# Reading a nanobody interface on translation initiation factor IF-3

The binder covers a patch of bacterial translation initiation factor IF-3 made of two loops and the helices beside them. One loop offers exposed backbone, the other carries arginines, and the helices present a mix of hydrophobic and charged side chains.

The target sequence is: MARERSLDLVEVSPNSDPPVCRIMDYGKYKFDQEKKQRIAKKNQHVTQIKEIRFQVGIDDHDYHVKLKHIKEFLEKKDKVRIFLRLRGRELAHKEFATTLMEKIANDLASVGQVDSEAKFMDKTAIMVISPKK

The starting nanobody is: QVQLVESGGGLVQAGGSLRLSCAASGRTSSIYGTGWFRQAPGKEREFVAVVLRSFGLADYAHSVKGRFTISRDNAKNTVYLQMNSLKPEDTAVYYCAVALSPDYDDEYDYWGQGTQVTVSS

The predicted pose of the binder on its target:
Amino acid sequence: MARERSLDLVEVSPNSDPPVCRIMDYGKYKFDQEKKQRIAKKNQHVTQIKEIRFQVGIDDHDYHVKLKHIKEFLEKKDKVRIFLRLRGRELAHKEFATTLMEKIANDLASVGQVDSEAKFMDKTAIMVISPKK
Amino acid sequence: QVQLVESGGGLVQAGGSLRLSCAASGRTSSIYGTGWFRQAPGKEREFVAVVLRSFGLADYAHSVKGRFTISRDNAKNTVYLQMNSLKPEDTAVYYCAVALSPDYDDEYDYWGQGTQVTVSS
């Protein structure tokens, strides 16, 4: 979800009155605005949402690999959207997904906090975790 | 192949407790999950509880939630069903069963022979 649609940063200066000065002032004005914007982008983190998928039957090794990636994203101040899909006989037991989502949230509590509680959509539970403030 | 042996059944007064055990042997590393089911005379077999190998994730039938707890002991390849606050309606033969996969099917792959639980008034 990148929103980098800076369409136009030029503002009309009401004090730019000789046409030649205005043209030259506009050029310097635009250059200075672009420089300020580059400096602000250098110092500004743009929050991104990373997506990570789990399955209910995930084994311990794969779980911790995914958890490490989530921690890295949260440390970089990105949000993480977690998808947990049920399959087969698991569809009769949505509690599996609820419990695993709670485990994930608890295991990440030192670096993140639940931004959006787990919601079921069809066969998938979805939860968003934000960086801890 | 997986073989299952239930134990721990018996007669108990209402309000009492029992702990059932389901000891598994054979190719137990292939077990995805273990469930408990029960069948009272003249009734269909019904689901009671299930626990997955994955992190001990569990679920319960509504009628036993809060009273029964399913758990695993991986070292002993044994699944337990702790039954508290027992009611006469819990009287049944209890079966454990294992599934080797989350995929397909309303039935479990291997079943024990059952253990009787009788709850008297």

Numbering runs sequentially along each chain, not by an antibody scheme. All structures and binding effects here are computed, not measured at the bench. Each trial mutates the baseline, meaning the best design so far, and is compared with it.

## Trial 1: p.Asp106Asn

Q: Binder Asp106, in CDR3, has no steady contact with the target. What happens when it becomes a neutral amide?

A: The variant comes out ahead in the prediction and becomes the baseline. Asn106 makes no steady contact either, so the contacts leave the gain unexplained.

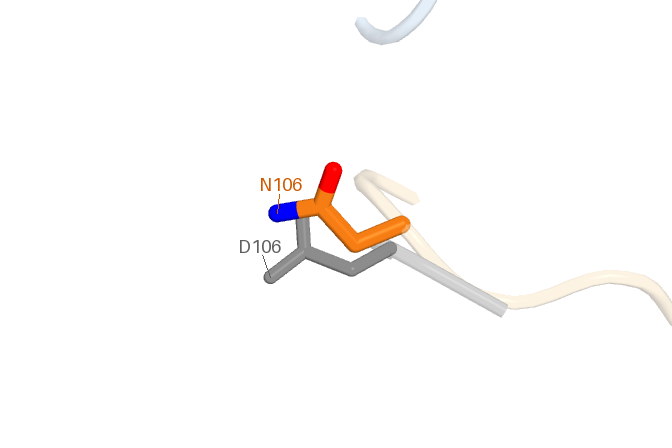
The p.Asp106Asn site, with the old side chain gray and the new one orange; target residues, blue in these close-ups, are too distant to be drawn here. Here and below, any dashes link polar atoms that lie close in one sampled model; some don't hold up in repeat predictions, and the text doesn't count them.

## Trial 2: p.Ala99Glu/p.Ser101Trp

Q: Neither Ala99 nor Ser101 in CDR3 touches the target steadily in this baseline. How do an acid and a large aromatic fare?

A: Together they give a predicted loss. Glu99 packs against target Arg89 and forms a salt bridge with it, and binder Asn106 and Tyr108 also reach that arginine, while Trp101 finds no steady partner. The added contacts do not explain the loss, and neither mutation can be singled out.

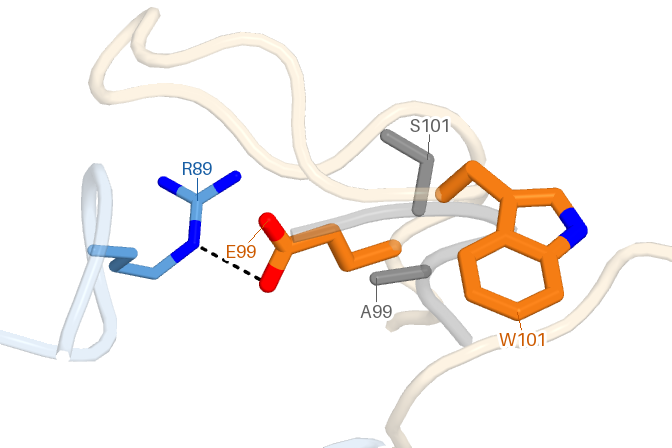
The p.Ala99Glu/p.Ser101Trp mutations with target Arg89.

## Trial 3: p.Phe55Leu

Q: Phe55 in CDR2 lies against target Tyr63 and Lys103. What does leucine do there?

A: By the model, this design is less likely to bind. Leu55 touches target Asp60 and Tyr63 but not Lys103, and neighboring contacts shift. The broad ring probably spans this helical surface better.

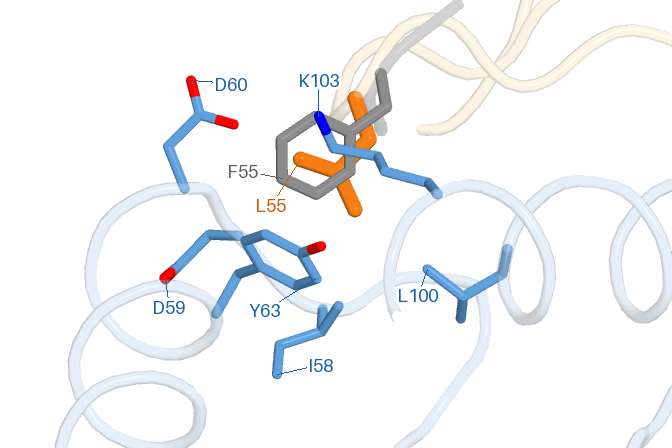
The p.Phe55Leu mutation among target residues including Asp60, Tyr63 and Lys103.

## Trial 4: p.Ser54Thr

Q: Ser54 in CDR2 hydrogen-bonds to the backbone of target Val56 and Ile58 and rests against Gly57. What follows from adding a methyl group?

A: The variant falls behind in the prediction. Thr54 only grazes those residues, and the hydrogen bonds are gone. Branching likely keeps the hydroxyl from settling against the loop.

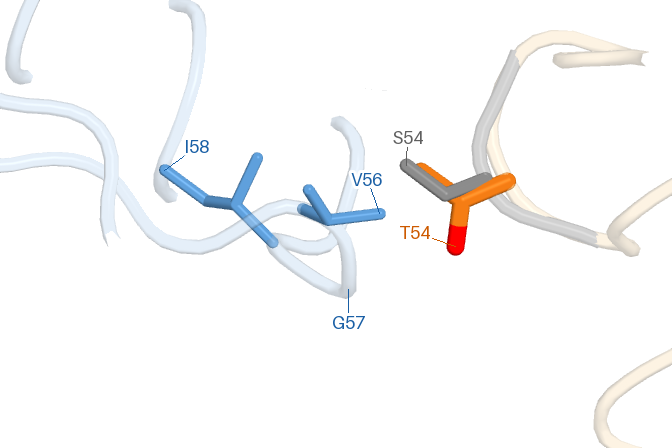
The p.Ser54Thr mutation beside target Val56, Gly57 and Ile58.

## Trial 5: p.Tyr32Ile/p.Ser54Pro

Q: Tyr32 in CDR1 leans on target Gly57, in the loop that binder Ser54 hydrogen-bonds to. What if both become nonpolar?

A: The predicted loss is large, and no reliable bound arrangement emerges. Proline has no hydroxyl for the loop backbone and isoleucine lacks tyrosine's reach, so either or both could be responsible.

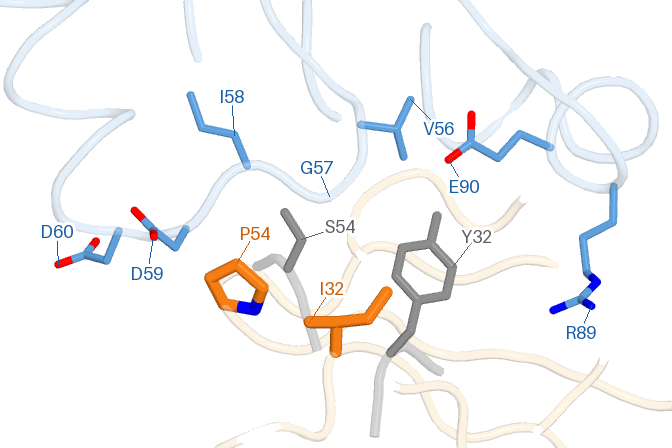
The p.Tyr32Ile/p.Ser54Pro mutations with the target's Val56 to Asp60 stretch, Arg89 and Glu90.

## Trial 6: p.Leu57Gly

Q: Leu57 in CDR2 nestles against target Phe96, Thr99 and Leu100. How does the design respond to glycine?

A: It is far less likely to bind, by the model, which cannot place it with confidence. Removing the side chain presumably uncovers a hydrophobic patch on the helix and may loosen CDR2.

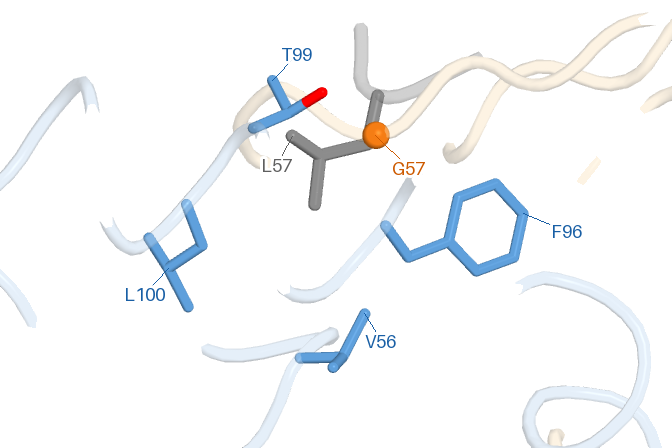
The p.Leu57Gly mutation near target Phe96, Thr99 and Leu100.

## Trial 7: p.Ala99Asp

Q: Binder Ala99 has no steady target partner. What does aspartate bring?

A: It brings a predicted gain and is carried forward. Asp99 forms a salt bridge with target Arg89, and binder Tyr108 now packs against the same arginine. Charge pairing is the likely benefit. Glutamate also made this bridge in trial 2, but the accompanying tryptophan prevents a clean comparison of the two acids.

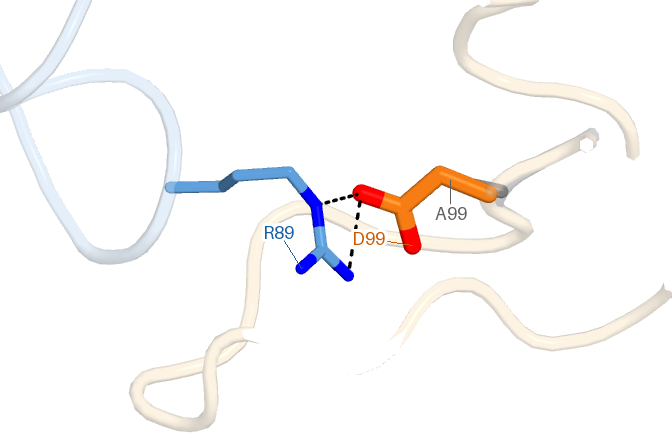
The p.Ala99Asp mutation with target Arg89.

## Trial 8: p.Tyr108Thr

Q: Tyr108 in CDR3 rests on target Arg89. What happens with a smaller hydroxyl-bearing side chain?

A: The design comes out far behind in the prediction, with no dependable docking. Aromatic rings often stack against arginine's flat, charged end, and threonine offers no such face.

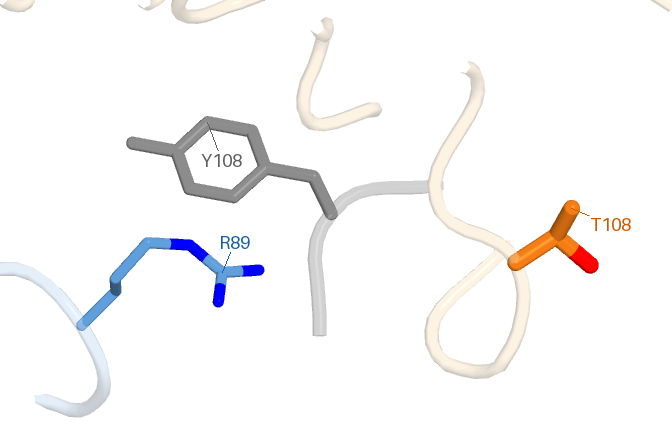
The p.Tyr108Thr variant laid onto the earlier design's pose, with target Arg89.

## Trial 9: p.Leu57Pro

Q: Binder Leu57 covers target Phe96, Thr99 and Leu100. How does proline compare?

A: The model predicts a large loss. Pro57 still touches Phe96 and Thr99 but misses Leu100. Despite some new packing nearby, binder Ser54 loses its hydrogen bond to target Val56 and its contact with Gly57. Proline probably covers too little of the patch, as glycine did, and may also distort CDR2.

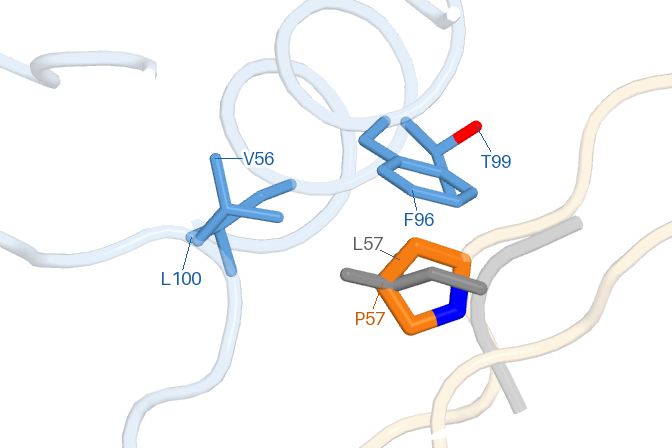
The p.Leu57Pro mutation near target Val56, Phe96, Thr99 and Leu100.

## Trial 10: p.Ala58Ser

Q: Ala58 in CDR2 just brushes target Glu95 and Phe96. What does an added hydroxyl do?

A: The prediction is about level, and the baseline keeps alanine. Ser58 brushes the same residues, so the hydroxyl seems to find nothing to do.

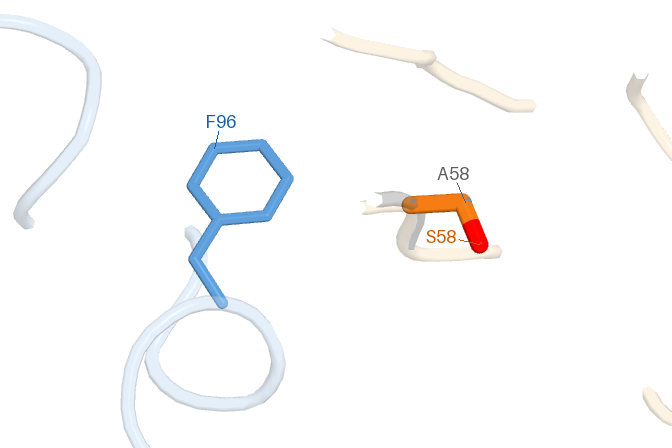
The p.Ala58Ser mutation near target Phe96.

## Trial 11: p.Tyr32Arg/p.Ala58Trp

Q: Binder Tyr32 contacts target Gly57 and hydrogen-bonds to Glu90, while binder Ala58 skims Glu95 and Phe96. How do arginine and tryptophan fare?

A: The pair is much less likely to bind, by the model, and its placement is uncertain. Losing the tyrosine, adding bulk at position 58, or both may be the cause.

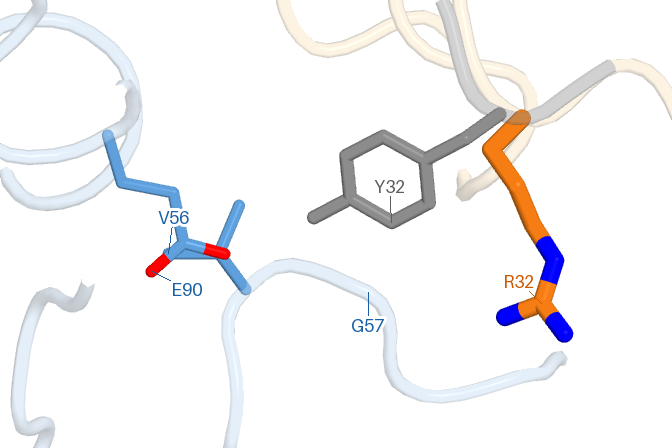
The p.Tyr32Arg mutation with target Val56, Gly57 and Glu90.

## Trial 12: p.Tyr108Gln

Q: Binder Tyr108 lies against target Arg89. What does a flexible amide do in its place?

A: A large predicted loss follows, with no trustworthy complex. Glutamine can accept hydrogen bonds from arginine but, like threonine, lacks the ring that appears to matter.

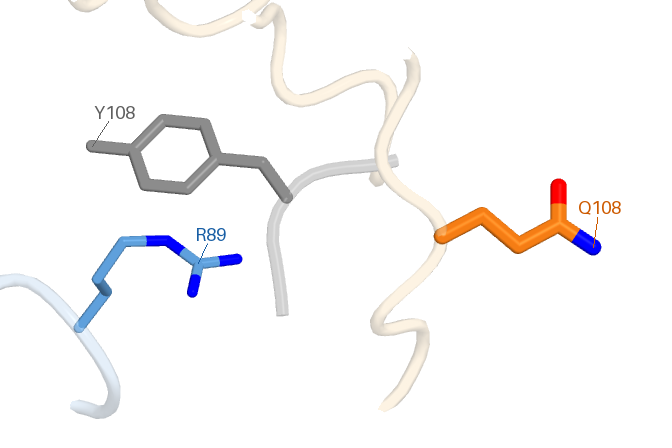
The p.Tyr108Gln variant laid onto the earlier design's pose, with target Arg89.

## Trial 13: p.Ser101Gln/p.Asp105Gly

Q: Ser101 and Asp105 in CDR3 make only glancing contact with target Arg89. What changes with glutamine and glycine?

A: This pair comes out ahead in the prediction and becomes the baseline. Binder Gln101, Gly105 and Tyr104 each gain a hydrogen bond from their backbone to Arg89. Binder Asp103 packs against target Arg87, and binder Tyr32 bonds to the backbone of target Gly57.

The gain probably reflects loop shape, with glycine perhaps letting CDR3 curl more closely around the arginine. Neither mutation is tested alone, so they share the credit.

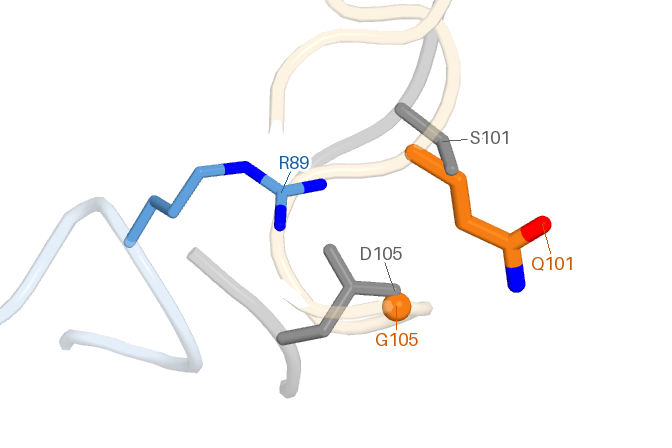
The p.Ser101Gln/p.Asp105Gly mutations with target Arg89.

## Trial 14: p.Tyr108Glu

Q: Binder Tyr108 packs against the positively charged target Arg89. What results from putting an acid there?

A: The variant lands far behind in the prediction and cannot be confidently docked. With threonine, glutamine and glutamate all faring this way, the position seems to need tyrosine's broad face more than polarity or opposite charge.

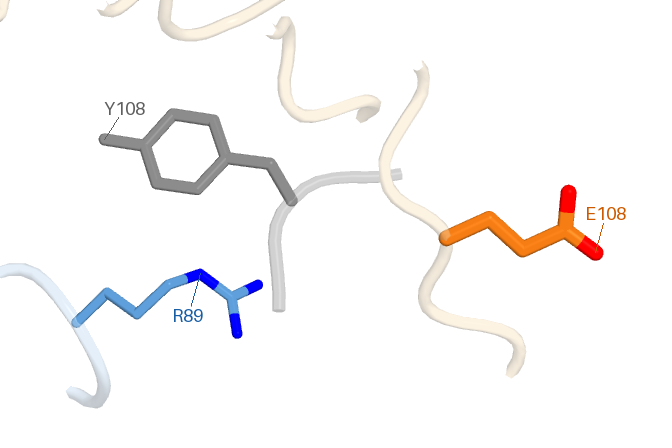
The p.Tyr108Glu variant laid onto the earlier design's pose, with target Arg89.

## Trial 15: p.Tyr32Arg

Q: Binder Tyr32 now packs against and hydrogen-bonds to both target Gly57 and Glu90. What does arginine do on its own?

A: It produces a large predicted loss. Arg32 forms a salt bridge with Glu90 but leaves Gly57. Binder Gln101 and Pro102 lose their backbone hydrogen bonds to target Arg89, and Pro102 also parts from Glu90. Tyrosine likely ties the two target loops together and helps seat CDR3. This mutation could account for trial 11, leaving the effect of Trp58 unknown.

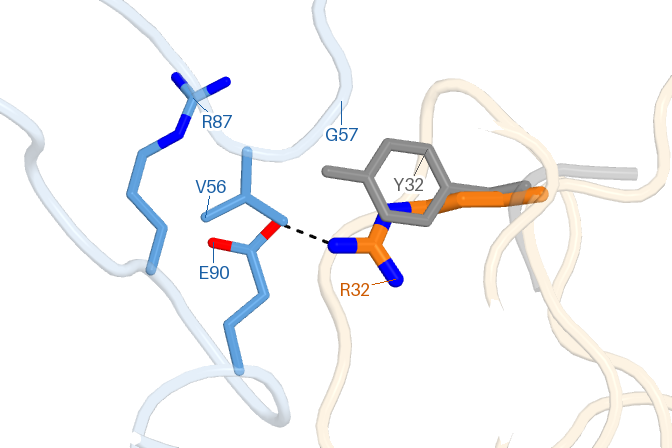
The p.Tyr32Arg mutation with target Val56, Gly57, Arg87 and Glu90.

## Trial 16: p.Asp99Gln

Q: Binder Asp99 packs against target Arg89 and forms a salt bridge with it. How does a longer, neutral side chain compare?

A: By the model, binding becomes far less likely. Gln99 still touches Arg89, with a hydrogen bond replacing the salt bridge. Binder Glu107 gains a backbone bond to that arginine, but binder Pro102 loses its own, along with its contact with target Glu90. Lost charge and extra length may both unsettle the loop.

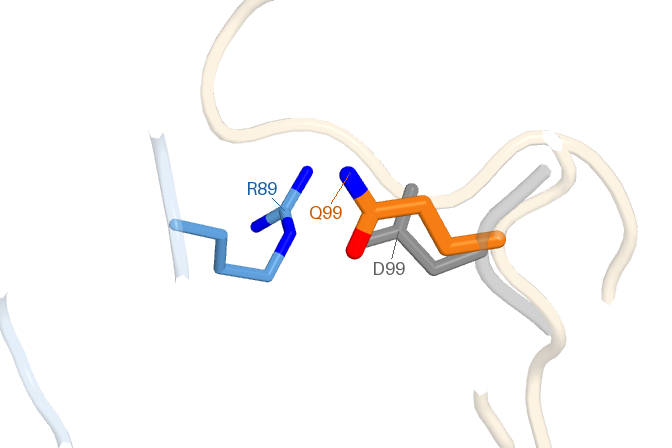
The p.Asp99Gln mutation with target Arg89.

## The resulting design

The best design overall is the one from trial 13, carrying p.Ala99Asp/p.Ser101Gln/p.Asp105Gly/p.Asp106Asn, all in CDR3. It comes out far ahead of the start in the prediction, and its interface is modelled with confidence.

Its sequence is: QVQLVESGGGLVQAGGSLRLSCAASGRTSSIYGTGWFRQAPGKEREFVAVVLRSFGLADYAHSVKGRFTISRDNAKNTVYLQMNSLKPEDTAVYYCAVDLQPDYGNEYDYWGQGTQVTVSS

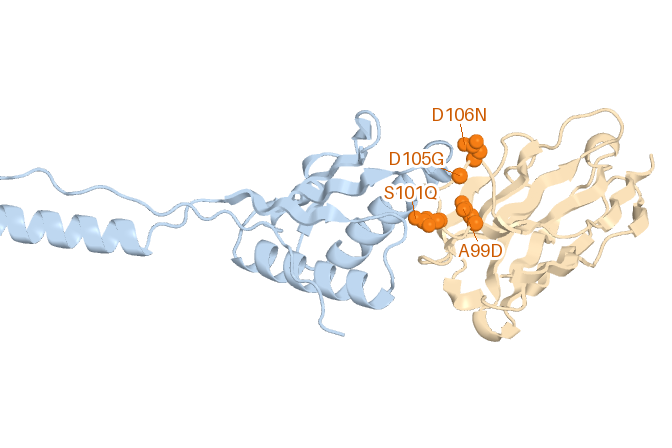
The whole final complex, with the target pale blue, the binder pale orange and the side chains that differ from the start as orange spheres.

## What this target wants from a binder

The predictions favor surrounding target Arg89 with a short acid at binder position 99, a tyrosine ring at 108, and backbone hydrogen bonds from 101, 102, 104 and 105. Gln101 and Gly105 are favored as a pair, and Asn106 helps for reasons the contacts do not show.

Elsewhere on the binder, they favor Tyr32 spanning target Gly57 and Glu90, and a small, unbranched Ser54 against the backbone of target Val56 and Ile58. The helices suit an aromatic at binder position 55, against target Tyr63 and Lys103, and leucine at 57, against target Thr99 and Leu100. Binder Phe47, Val50, Leu52 and Asp59 together cover target His93 and Phe96, and binder Asp103 pairs with target Arg87, though no trial tests these positions. Binder position 58 accepts alanine or serine.

The predictions argue against giving up the rings at binder positions 32, 55 and 108, branching at 54, glycine or proline at 57, and glutamine in place of the acid at 99. They also caution against adding a salt bridge at the expense of the packing and backbone hydrogen bonds around it.